# Mutating a minibinder against dihydrofolate reductase

The target is dihydrofolate reductase from Verrucomicrobiota, and the binder is a helical minibinder of 80 residues. All structures and binding effects here are computed, not measured.

Target sequence: MPLPASAIKPWKAIVAMADKNRAIGLNGGLPWRIPADLAFFKRTTLGHTVVMGRRTMEEIKKPLPRRDNVVITSQRGLPATGFQIIHSLDELDGLAPKGDLFIIGGAQLYAETLPMCATLFLTHVKGDYAGDTFLPPFEQLFDPVETLQEDDEIKIIRYRNKALLPES

Starting design: MNYRLNGVDIDEEIDELIRILRSHGYASSNYFMYYLDQGAERFIDKLAKANGVSEFSEEELQEIDDFLYAEAFRRLEAEQ

Computed backbone of the complex, before any changes:
């Protein structure tokens, strides 16, 4: 069931997914090496606030440059130099982010937040890739609104939450 | 667009980026993002200085990033 418009937050999710099996991760990293997707991620998030779970923080190890880096985790006393630690979605809702707020993973954080996100940037990765981490269903939550990039390897689409009024 | 090439030794800059990426465990794609991001912004700063501009347009920045990321990955893969 879609959420009411009043439950939608000004949050943007950004993620790349293999179209054939919905994979977003393998062994603590990306299953693929696609420069155009990495460049898109950087340009889109640069200057903004990025929000991640504990496992994703551990995988990147250092805060992404020129972005405010926020980790949401139930763990207390987590040493995380350069990261802001929060402990709940209520705290996330109460943030005053630098620029826009981007949800950057992992799979559990997407599962918890996608229904409330206003925007999804999804890179559709073409080809066959193994994965052990997968994107939860989003198709009943979002409508595609714009193709941003496409080449032989990827198609990047901006989606908007169906609960929101149409853009005009 | 000639901004990205004028007055910058592209091969030297990309080779330095590759050296940094290798020294910090290129195989870990998530750790890789930090150094790739930092290296790309350093490259843009040098290119802007060499071309006498304070900033590039959003379209130019995207083109520069696309070029740099594609060329760096191409060279890394060619060494395997």
């Amino acid at each position: 069931m879609p959420l009411p418009a009043s439950a939608i937050k000004p949050w943007k999710a950004i993620v790349a997914m293999a179209d054939k099996n919905r994979a977003i991760g393998l062994n603590g990293g990306l299953p693929w090496r696609i420069p155009a997707d990495l460049a898109f991620f950087k340009r889109t998030t640069l200057g903004h606030t990025v929000v991640m779970g504990r496992r994703t923080m551990e995988e990147i190890k250092k805060p992404l440059p020129r972005r405010d880096n926020v980790v949401i985790t139930s763990q207390r006393g987590l040493p995380a130099t350069g990261f802001q630690i929060i402990h709940s979605l209520d705290e996330l809702d109460g943030l005053a982010p630098k620029g826009d707020l981007f949800i950057i993973g992992g799979a559990q954080l997407y599962a918890e937040t996608l229904p409330m996100c206003a925007t999804l940037f999804l890179t559709h990765v073409k080809g066959d890739y193994a994965g052990d981490t997968f994107l939860p269903p989003f198709e009943q939550l979002f409508d595609p609104v714009e193709t941003l990039q496409e080449d032989d390897e990827i198609k990047i689409i901006r989606y908007r939450n169906k609960a929101l009024l149409p853009e005009s | 667009m000639n901004y990205r090439l004028n007055g910058v030794d592209i091969d030297e800059e990309i080779d330095e980026l590759i050296r940094i990426l290798r020294s910090h465990g290129y195989a870990s794609s998530n750790y890789f993002m930090y150094y790739l991001d930092q290296g790309a912004e350093r490259f843009i700063d040098k290119l802007a200085k060499a071309n006498g501009v304070s900033e590039f347009s959003e379209e130019e920045l995207q083109e520069i990033d696309d070029f740099l990321y594609a060329e760096a990955f191409r060279r890394l893969e060619a060494e395997q």

The starting design sits on the target mainly through helices 2 and 3. In helix 2, N30, Y31, Y34 and Y35 lie along target residues E59 to P65, while D37, E41 and D45 form salt bridges among target K42, R66 and R67. In helix 3, D65 pairs with target K42 and R43, and Y69 and F73 cover target P35 and L38.

Each trial mutates the parent sequence, meaning the best design so far, and is compared with it.

## 1. Y31S, Q38G, A70T, F73Y

Binder Y31 rests on target K61, and F73 on target R33, P35 and L38. Q38 and A70 graze target P65 and P35, respectively. Summary for these mutations: a predicted setback.

The variant has no reliable pose to inspect. Losing a ring at 31 or putting glycine in a helix may contribute, but the effects cannot be separated.

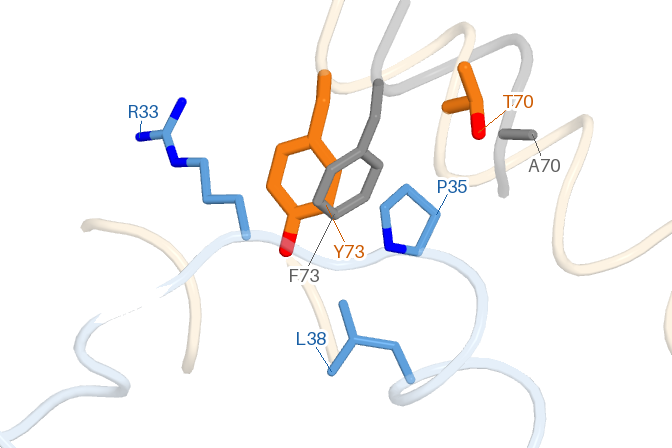
F73Y and A70T beside target R33, P35 and L38, with old side chains gray, new ones orange and target residues blue. Here and below, any dashes link polar atoms that lie close in one sampled model; only those that persist from model to model count as bonds in the text.

## 2. Y26F, D37E

Binder Y26, in a loop, lies against target R33 and hydrogen-bonds to it. D37 touches target K42 and P65 and pairs with R67. As far as predicted binding goes, the pair is beneficial, and the variant becomes the parent sequence.

F26 stays on target R33, now with a backbone hydrogen bond, and E37 keeps the aspartate's partners. Binder S29 and F32 also gain contacts with target R33, and Y31 with target K62. The longer acid or the lost hydroxyl may let this region settle closer.

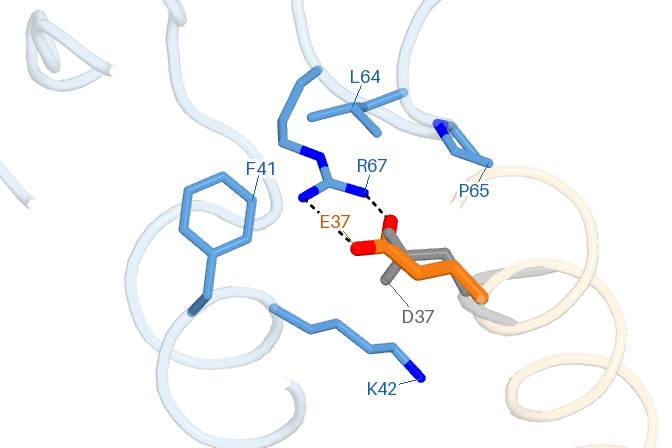
D37E among target K42, P65 and R67.

## 3. Y34F

Binder Y34, in helix 2, lies across target K62 and P65. The Y34F variant's modelled engagement with the target fades sharply.

No dependable pose emerges. Only the hydroxyl is removed, which suggests that it matters beside this loop, although the parent's contacts do not show why.

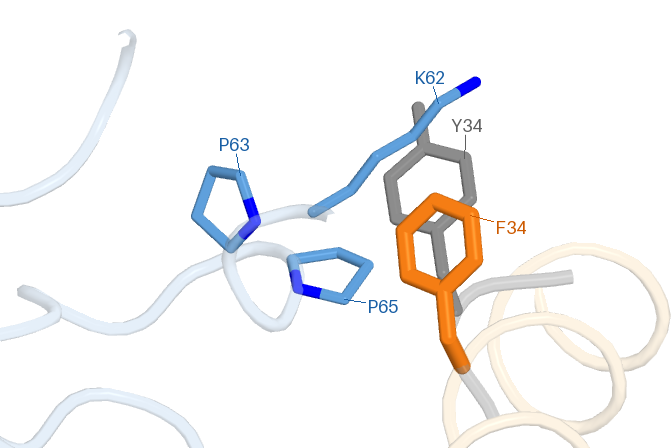
Y34F beside target K62, P63 and P65.

## 4. F26Y, A27Q, L61I, Y69F

Binder F26 contacts target R33, which A27 only brushes. L61 meets target R43, and Y69 covers target P35, L38 and A39. Carrying these mutations, the computed complex appears far less stable than with the parent sequence.

Y26 and F69 keep their partners, but Q27 and I61 make no lasting contact. Binder E41 and D65 lose their salt bridges to target R43, which may outweigh new contacts from binder Y35 and Q62.

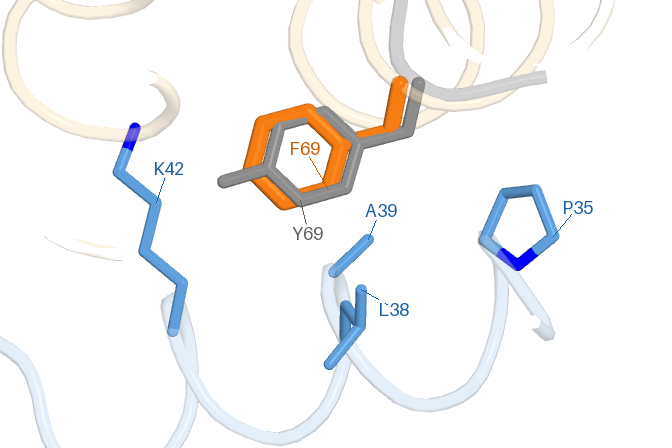
Y69F against target P35, L38 and A39.

## 5. S29E, M33I, Q62E, E77D

Binder S29 has a backbone hydrogen bond to target R33, which E77 grazes. M33 touches target F41 and L64, and Q62 hydrogen-bonds to target Q149. Summary for this set: a large predicted setback.

E29 moves to target G29 and L30, I33 to target L38, and E62 into a salt bridge with target R43, while D77 has no steady partner. Both binder 26 and 29 lose their backbone bonds to target R33, so a displaced loop is one possible cause.

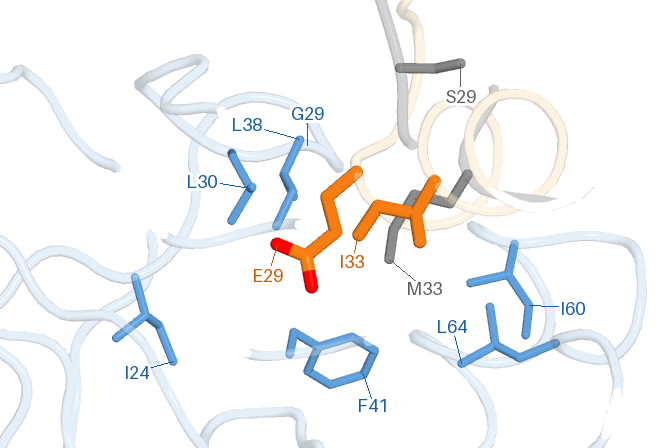
M33I and S29E near target G29, L30, L38 and F41.

## 6. S28P, S29E, F32S, Y34S

Binder S28 skims target R33, and S29 bonds to it. F32 leans on target R33 and L38, and Y34 on target K62 and P65. For binding the target, the combination is predicted to be detrimental.

P28 remains peripheral and E29 has no stable contact. S32 hydrogen-bonds to the target backbone at I60, and S34 at K62 and P63, but binder Y31 leaves target K61 and K62. The new bonds probably do not repay the lost aromatic packing.

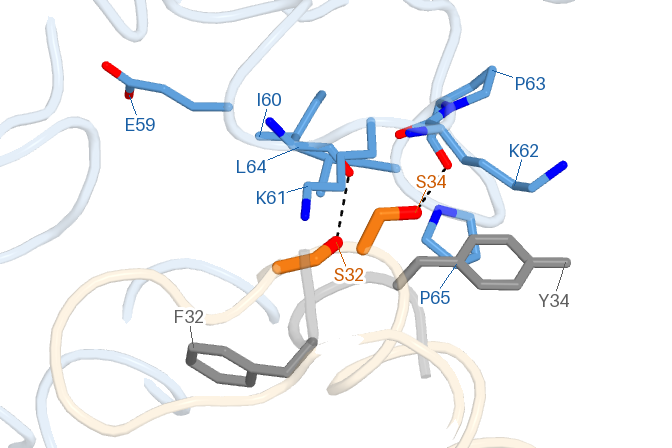
Y34S and F32S along target I60, K62, P63 and P65.

## 7. M33R, Q38E, Y69W, A70R

Binder M33 touches target F41 and L64, and Q38 touches target P65. Y69 covers target P35, L38 and A39, with A70 at the edge. This variant's predicted engagement with the target falls steeply.

Its placement is uncertain. The arginines bring positive charge to nonpolar patches on an already basic surface, and tryptophan may be too bulky; any of these could be responsible.

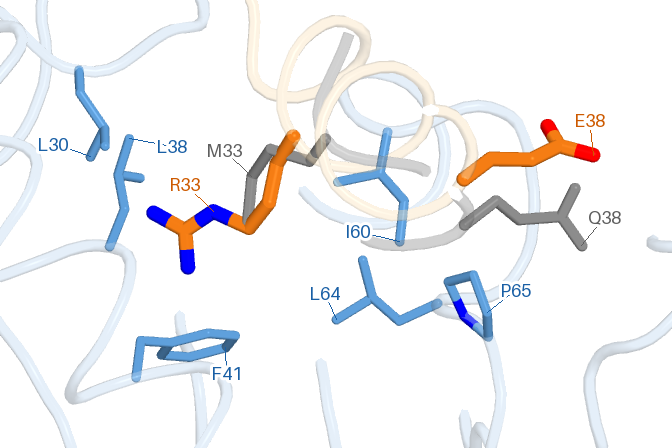
M33R and Q38E near target F41, L64 and P65.

## 8. E37R

Binder E37 sits against target K42 and P65 and forms a salt bridge with R67. Carrying E37R, the modelled complex appears much less stable than with the parent sequence.

The binder cannot be placed reliably. Reversing the charge between target K42 and R67 probably turns attraction into repulsion.

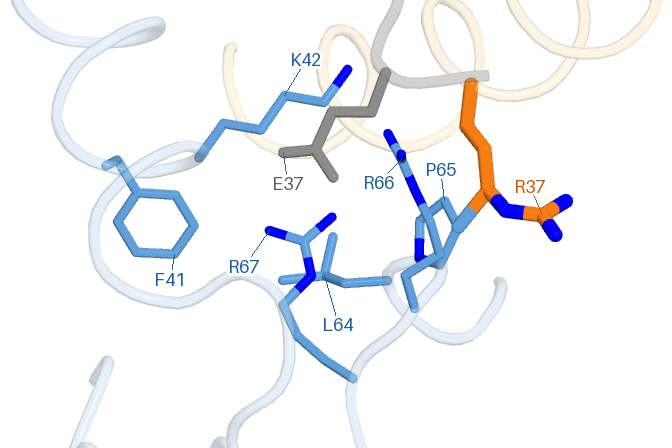
E37R among target K42, R66 and R67.

## 9. N30W, Y34D, E41W, Y69L

Binder N30 hydrogen-bonds to target E59, and E41 pairs with target K42, R43 and R66. Y34 covers target K62 and P65, and Y69 target P35, L38 and A39. Summary for these mutations: a major computed setback.

No trustworthy pose results. The set removes a well-paired acid and two interface tyrosines, so several causes are plausible.

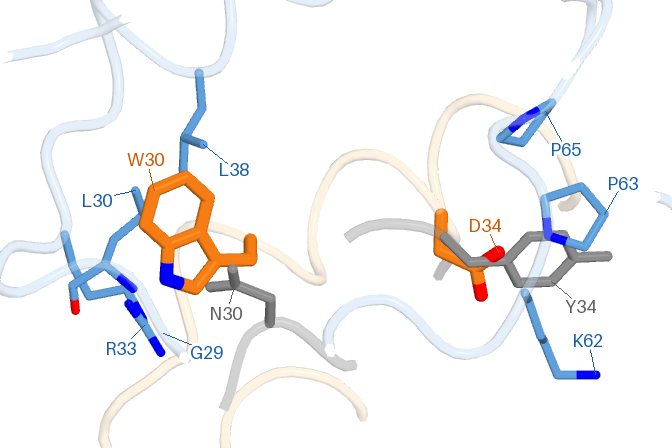
N30W and Y34D, laid onto the earlier design's pose, near target G29, L30, K62 and P65.

## 10. S28K, M33G, Y34F, E77I

Binder S28 and E77 lightly touch target R33. M33 meets target F41 and L64, and Y34 target K62 and P65. As far as expected binding goes, the set is strongly detrimental.

The interface is unresolved. Y34F alone may suffice, given trial 3, and glycine could also loosen helix 2.

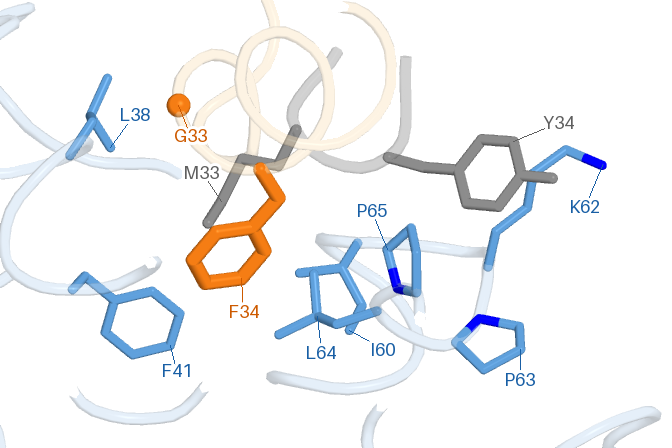
Y34F and M33G, laid onto the earlier design's pose, near target F41, K62, L64 and P65.

## 11. F32T, E37D, Y69A, A70T

Binder F32 rests on target R33 and L38, and E37 pairs with target R67. Y69 spans target P35, L38 and A39, while A70 just reaches that proline. The variant's engagement with the target is predicted to fade greatly.

There is no clear pose. Removing two rings from around target L38 is a plausible cause, and the shorter acid cannot be judged separately.

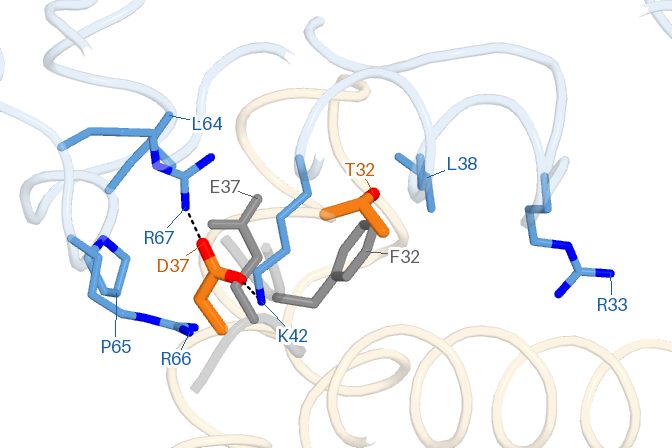
E37D and F32T near target R33, L38, K42 and R67.

## 12. M33I

Binder M33 reaches from helix 2 to target F41 and L64. Carrying M33I, the predicted complex appears more stable than with the parent sequence, so the mutation is kept.

I33 rests on target L38 instead. A shorter, less flexible hydrophobic side chain may be easier to fix in place here. M33I is also part of trial 5, where the loss therefore probably comes from its companions or the combination.

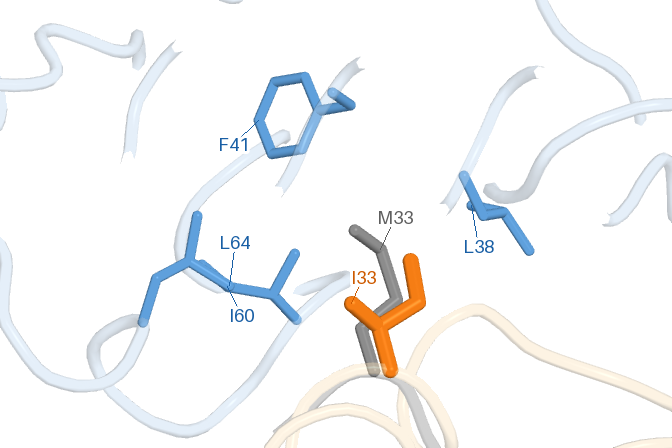
M33I among target L38, F41, I60 and L64.

## 13. F26W, F73L

Binder F26 lies against target R33, and F73 spans target R33, P35 and L38. Summary for this pair: a setback in predicted binding.

W26 keeps the backbone hydrogen bond but loses the packing, and L73 reaches only target P35. Phenyl rings may fit the arginine's flat, charged end better than these replacements do.

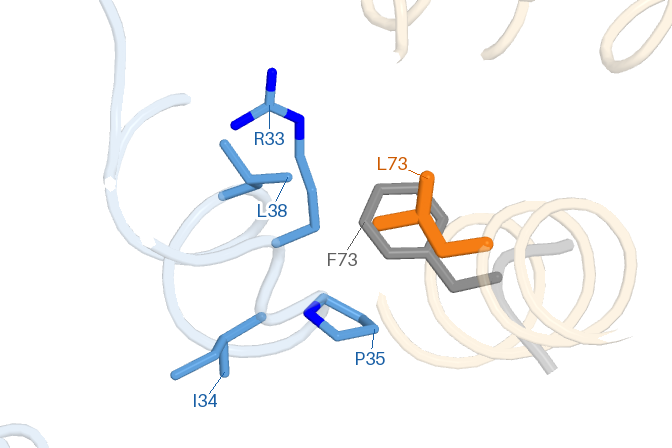
F73L beside target R33, P35 and L38.

## 14. Y34S

Binder Y34 still covers target K62 and P65. As far as modelled binding goes, Y34S is highly detrimental.

S34 hydrogen-bonds to the backbone of target I60. Binder E41 and D66 gain contacts, but S29 and F32 lose theirs with target R33, and N30 loses a bond to target L30. The ring may help position this whole end of helix 2.

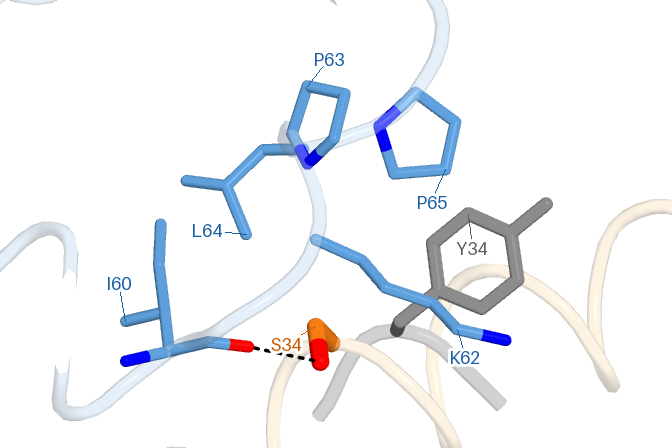
Y34S beside target I60, K62 and P65.

## 15. E41D

Binder E41, in helix 2, forms salt bridges with target K42, R43 and R66. The E41D variant's predicted engagement remains about steady, and the parent sequence is retained.

D41 pairs with target K42 and R66 but no longer with R43. With several flexible basic partners nearby, charge seems to matter more than reach.

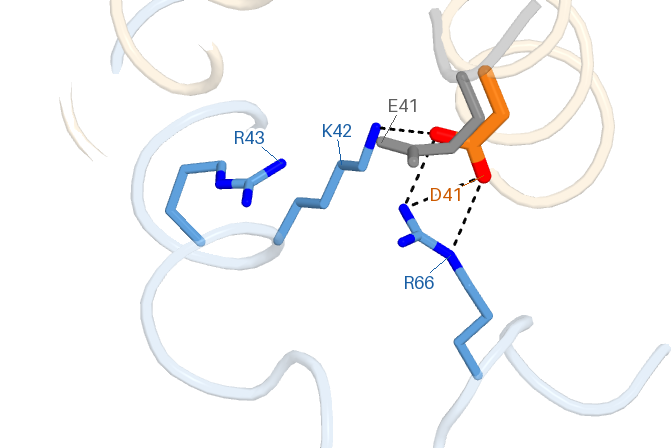
E41D facing target K42, R43 and R66.

## 16. E12R, N30K, Q62F, D66V

Binder E12, in helix 1, has no regular target contact, while N30 touches target G29 and E59 and bonds to the L30 backbone. In helix 3, Q62 grazes target R43 and Q149, and D66 target A39. Carrying these mutations, the computed complex appears more stable, and this variant becomes the parent sequence.

K30 forms a salt bridge with target E59 and lies along G29, L30 and I60. F62 covers target A36, A39, F40 and Q149, V66 meets target P35 and A36, and R12 stays uninvolved. Some contacts with target R33 are lost. The charge pair and added nonpolar packing probably outweigh that, though no mutation is isolated.

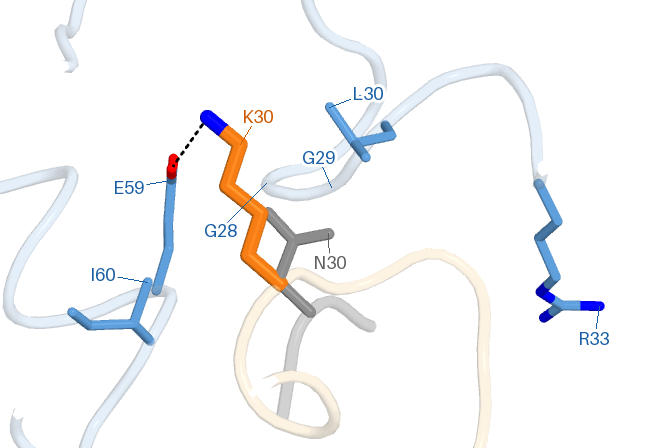
N30K among target G29, L30, E59 and I60.

## 17. L36M, Q38E

In helix 2, binder L36 hardly reaches target L38, and Q38 rests on target P65. Summary for L36M with Q38E: a predicted setback.

M36 has no persistent contact, and E38 stays on target P65. These small contact changes do not explain the result.

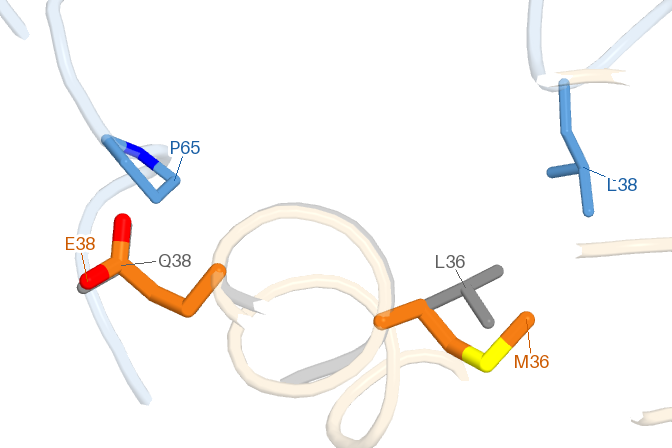
Q38E and L36M near target L38 and P65.

## 18. Y34S

In the current parent sequence, binder Y34 again lies on target K62 and P65. For binding the target, Y34S is computed to be detrimental.

S34 touches target K62 and hydrogen-bonds to the backbone there and at P63. However, binder positions 34 and 38 both lose target P65, and V66 loses target A36. As in trials 6 and 14, backbone bonds seem a poor substitute for tyrosine.

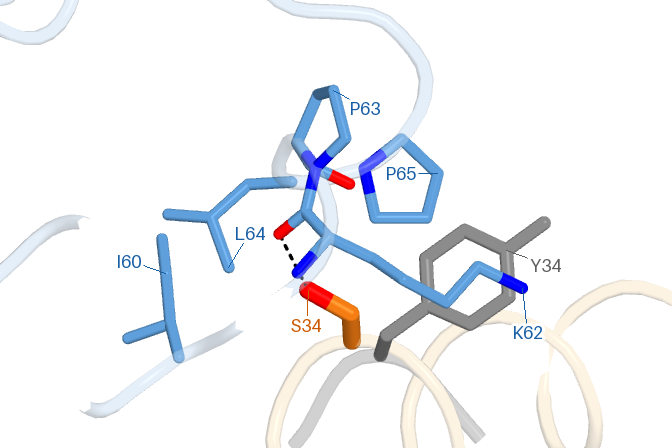
Y34S beside target K62, P63 and P65.

## The final design

The best design comes from trial 16 and carries E12R, Y26F, N30K, M33I, D37E, Q62F and D66V. It is predicted to bind far better than the starting design, and its interface is modelled with confidence.

Final sequence: MNYRLNGVDIDREIDELIRILRSHGFASSKYFIYYLEQGAERFIDKLAKANGVSEFSEEELFEIDVFLYAEAFRRLEAEQ

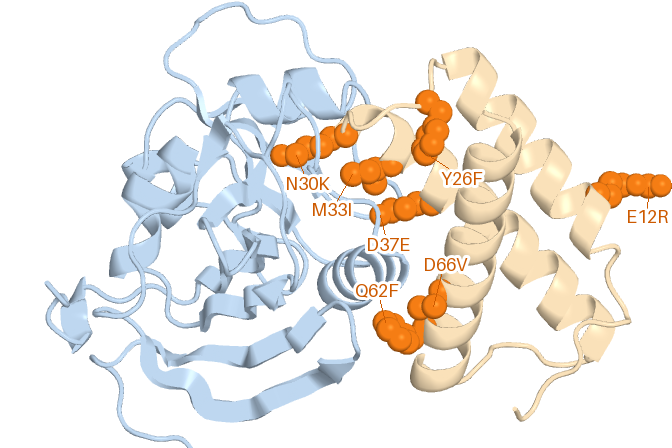
The final complex, with the target pale blue, the binder pale orange and side chains that differ from the start as orange spheres.

## What this target wants from a binder

The predictions favor acids at binder positions 37, 41 and 65, facing target K42, R43, R66 and R67. The best design has glutamate at 37, and either acid serves at 41. Lysine at binder 30 complements target E59, although it succeeds only as part of a group.

They also favor nonpolar cover over target P35 to F40. Isoleucine at binder 33 helps on its own, F62 and V66 arrive in a favorable set, and Y69 and F73 remain throughout. Binder F26 and F73 lie against target R33. At binder 34, against target K62 and P65, tyrosine is preferred to both phenylalanine and serine.

The predictions argue against arginine at 37 and against replacing Y34. Less directly, they disfavor trading other interface rings for smaller side chains, even where those form new hydrogen bonds.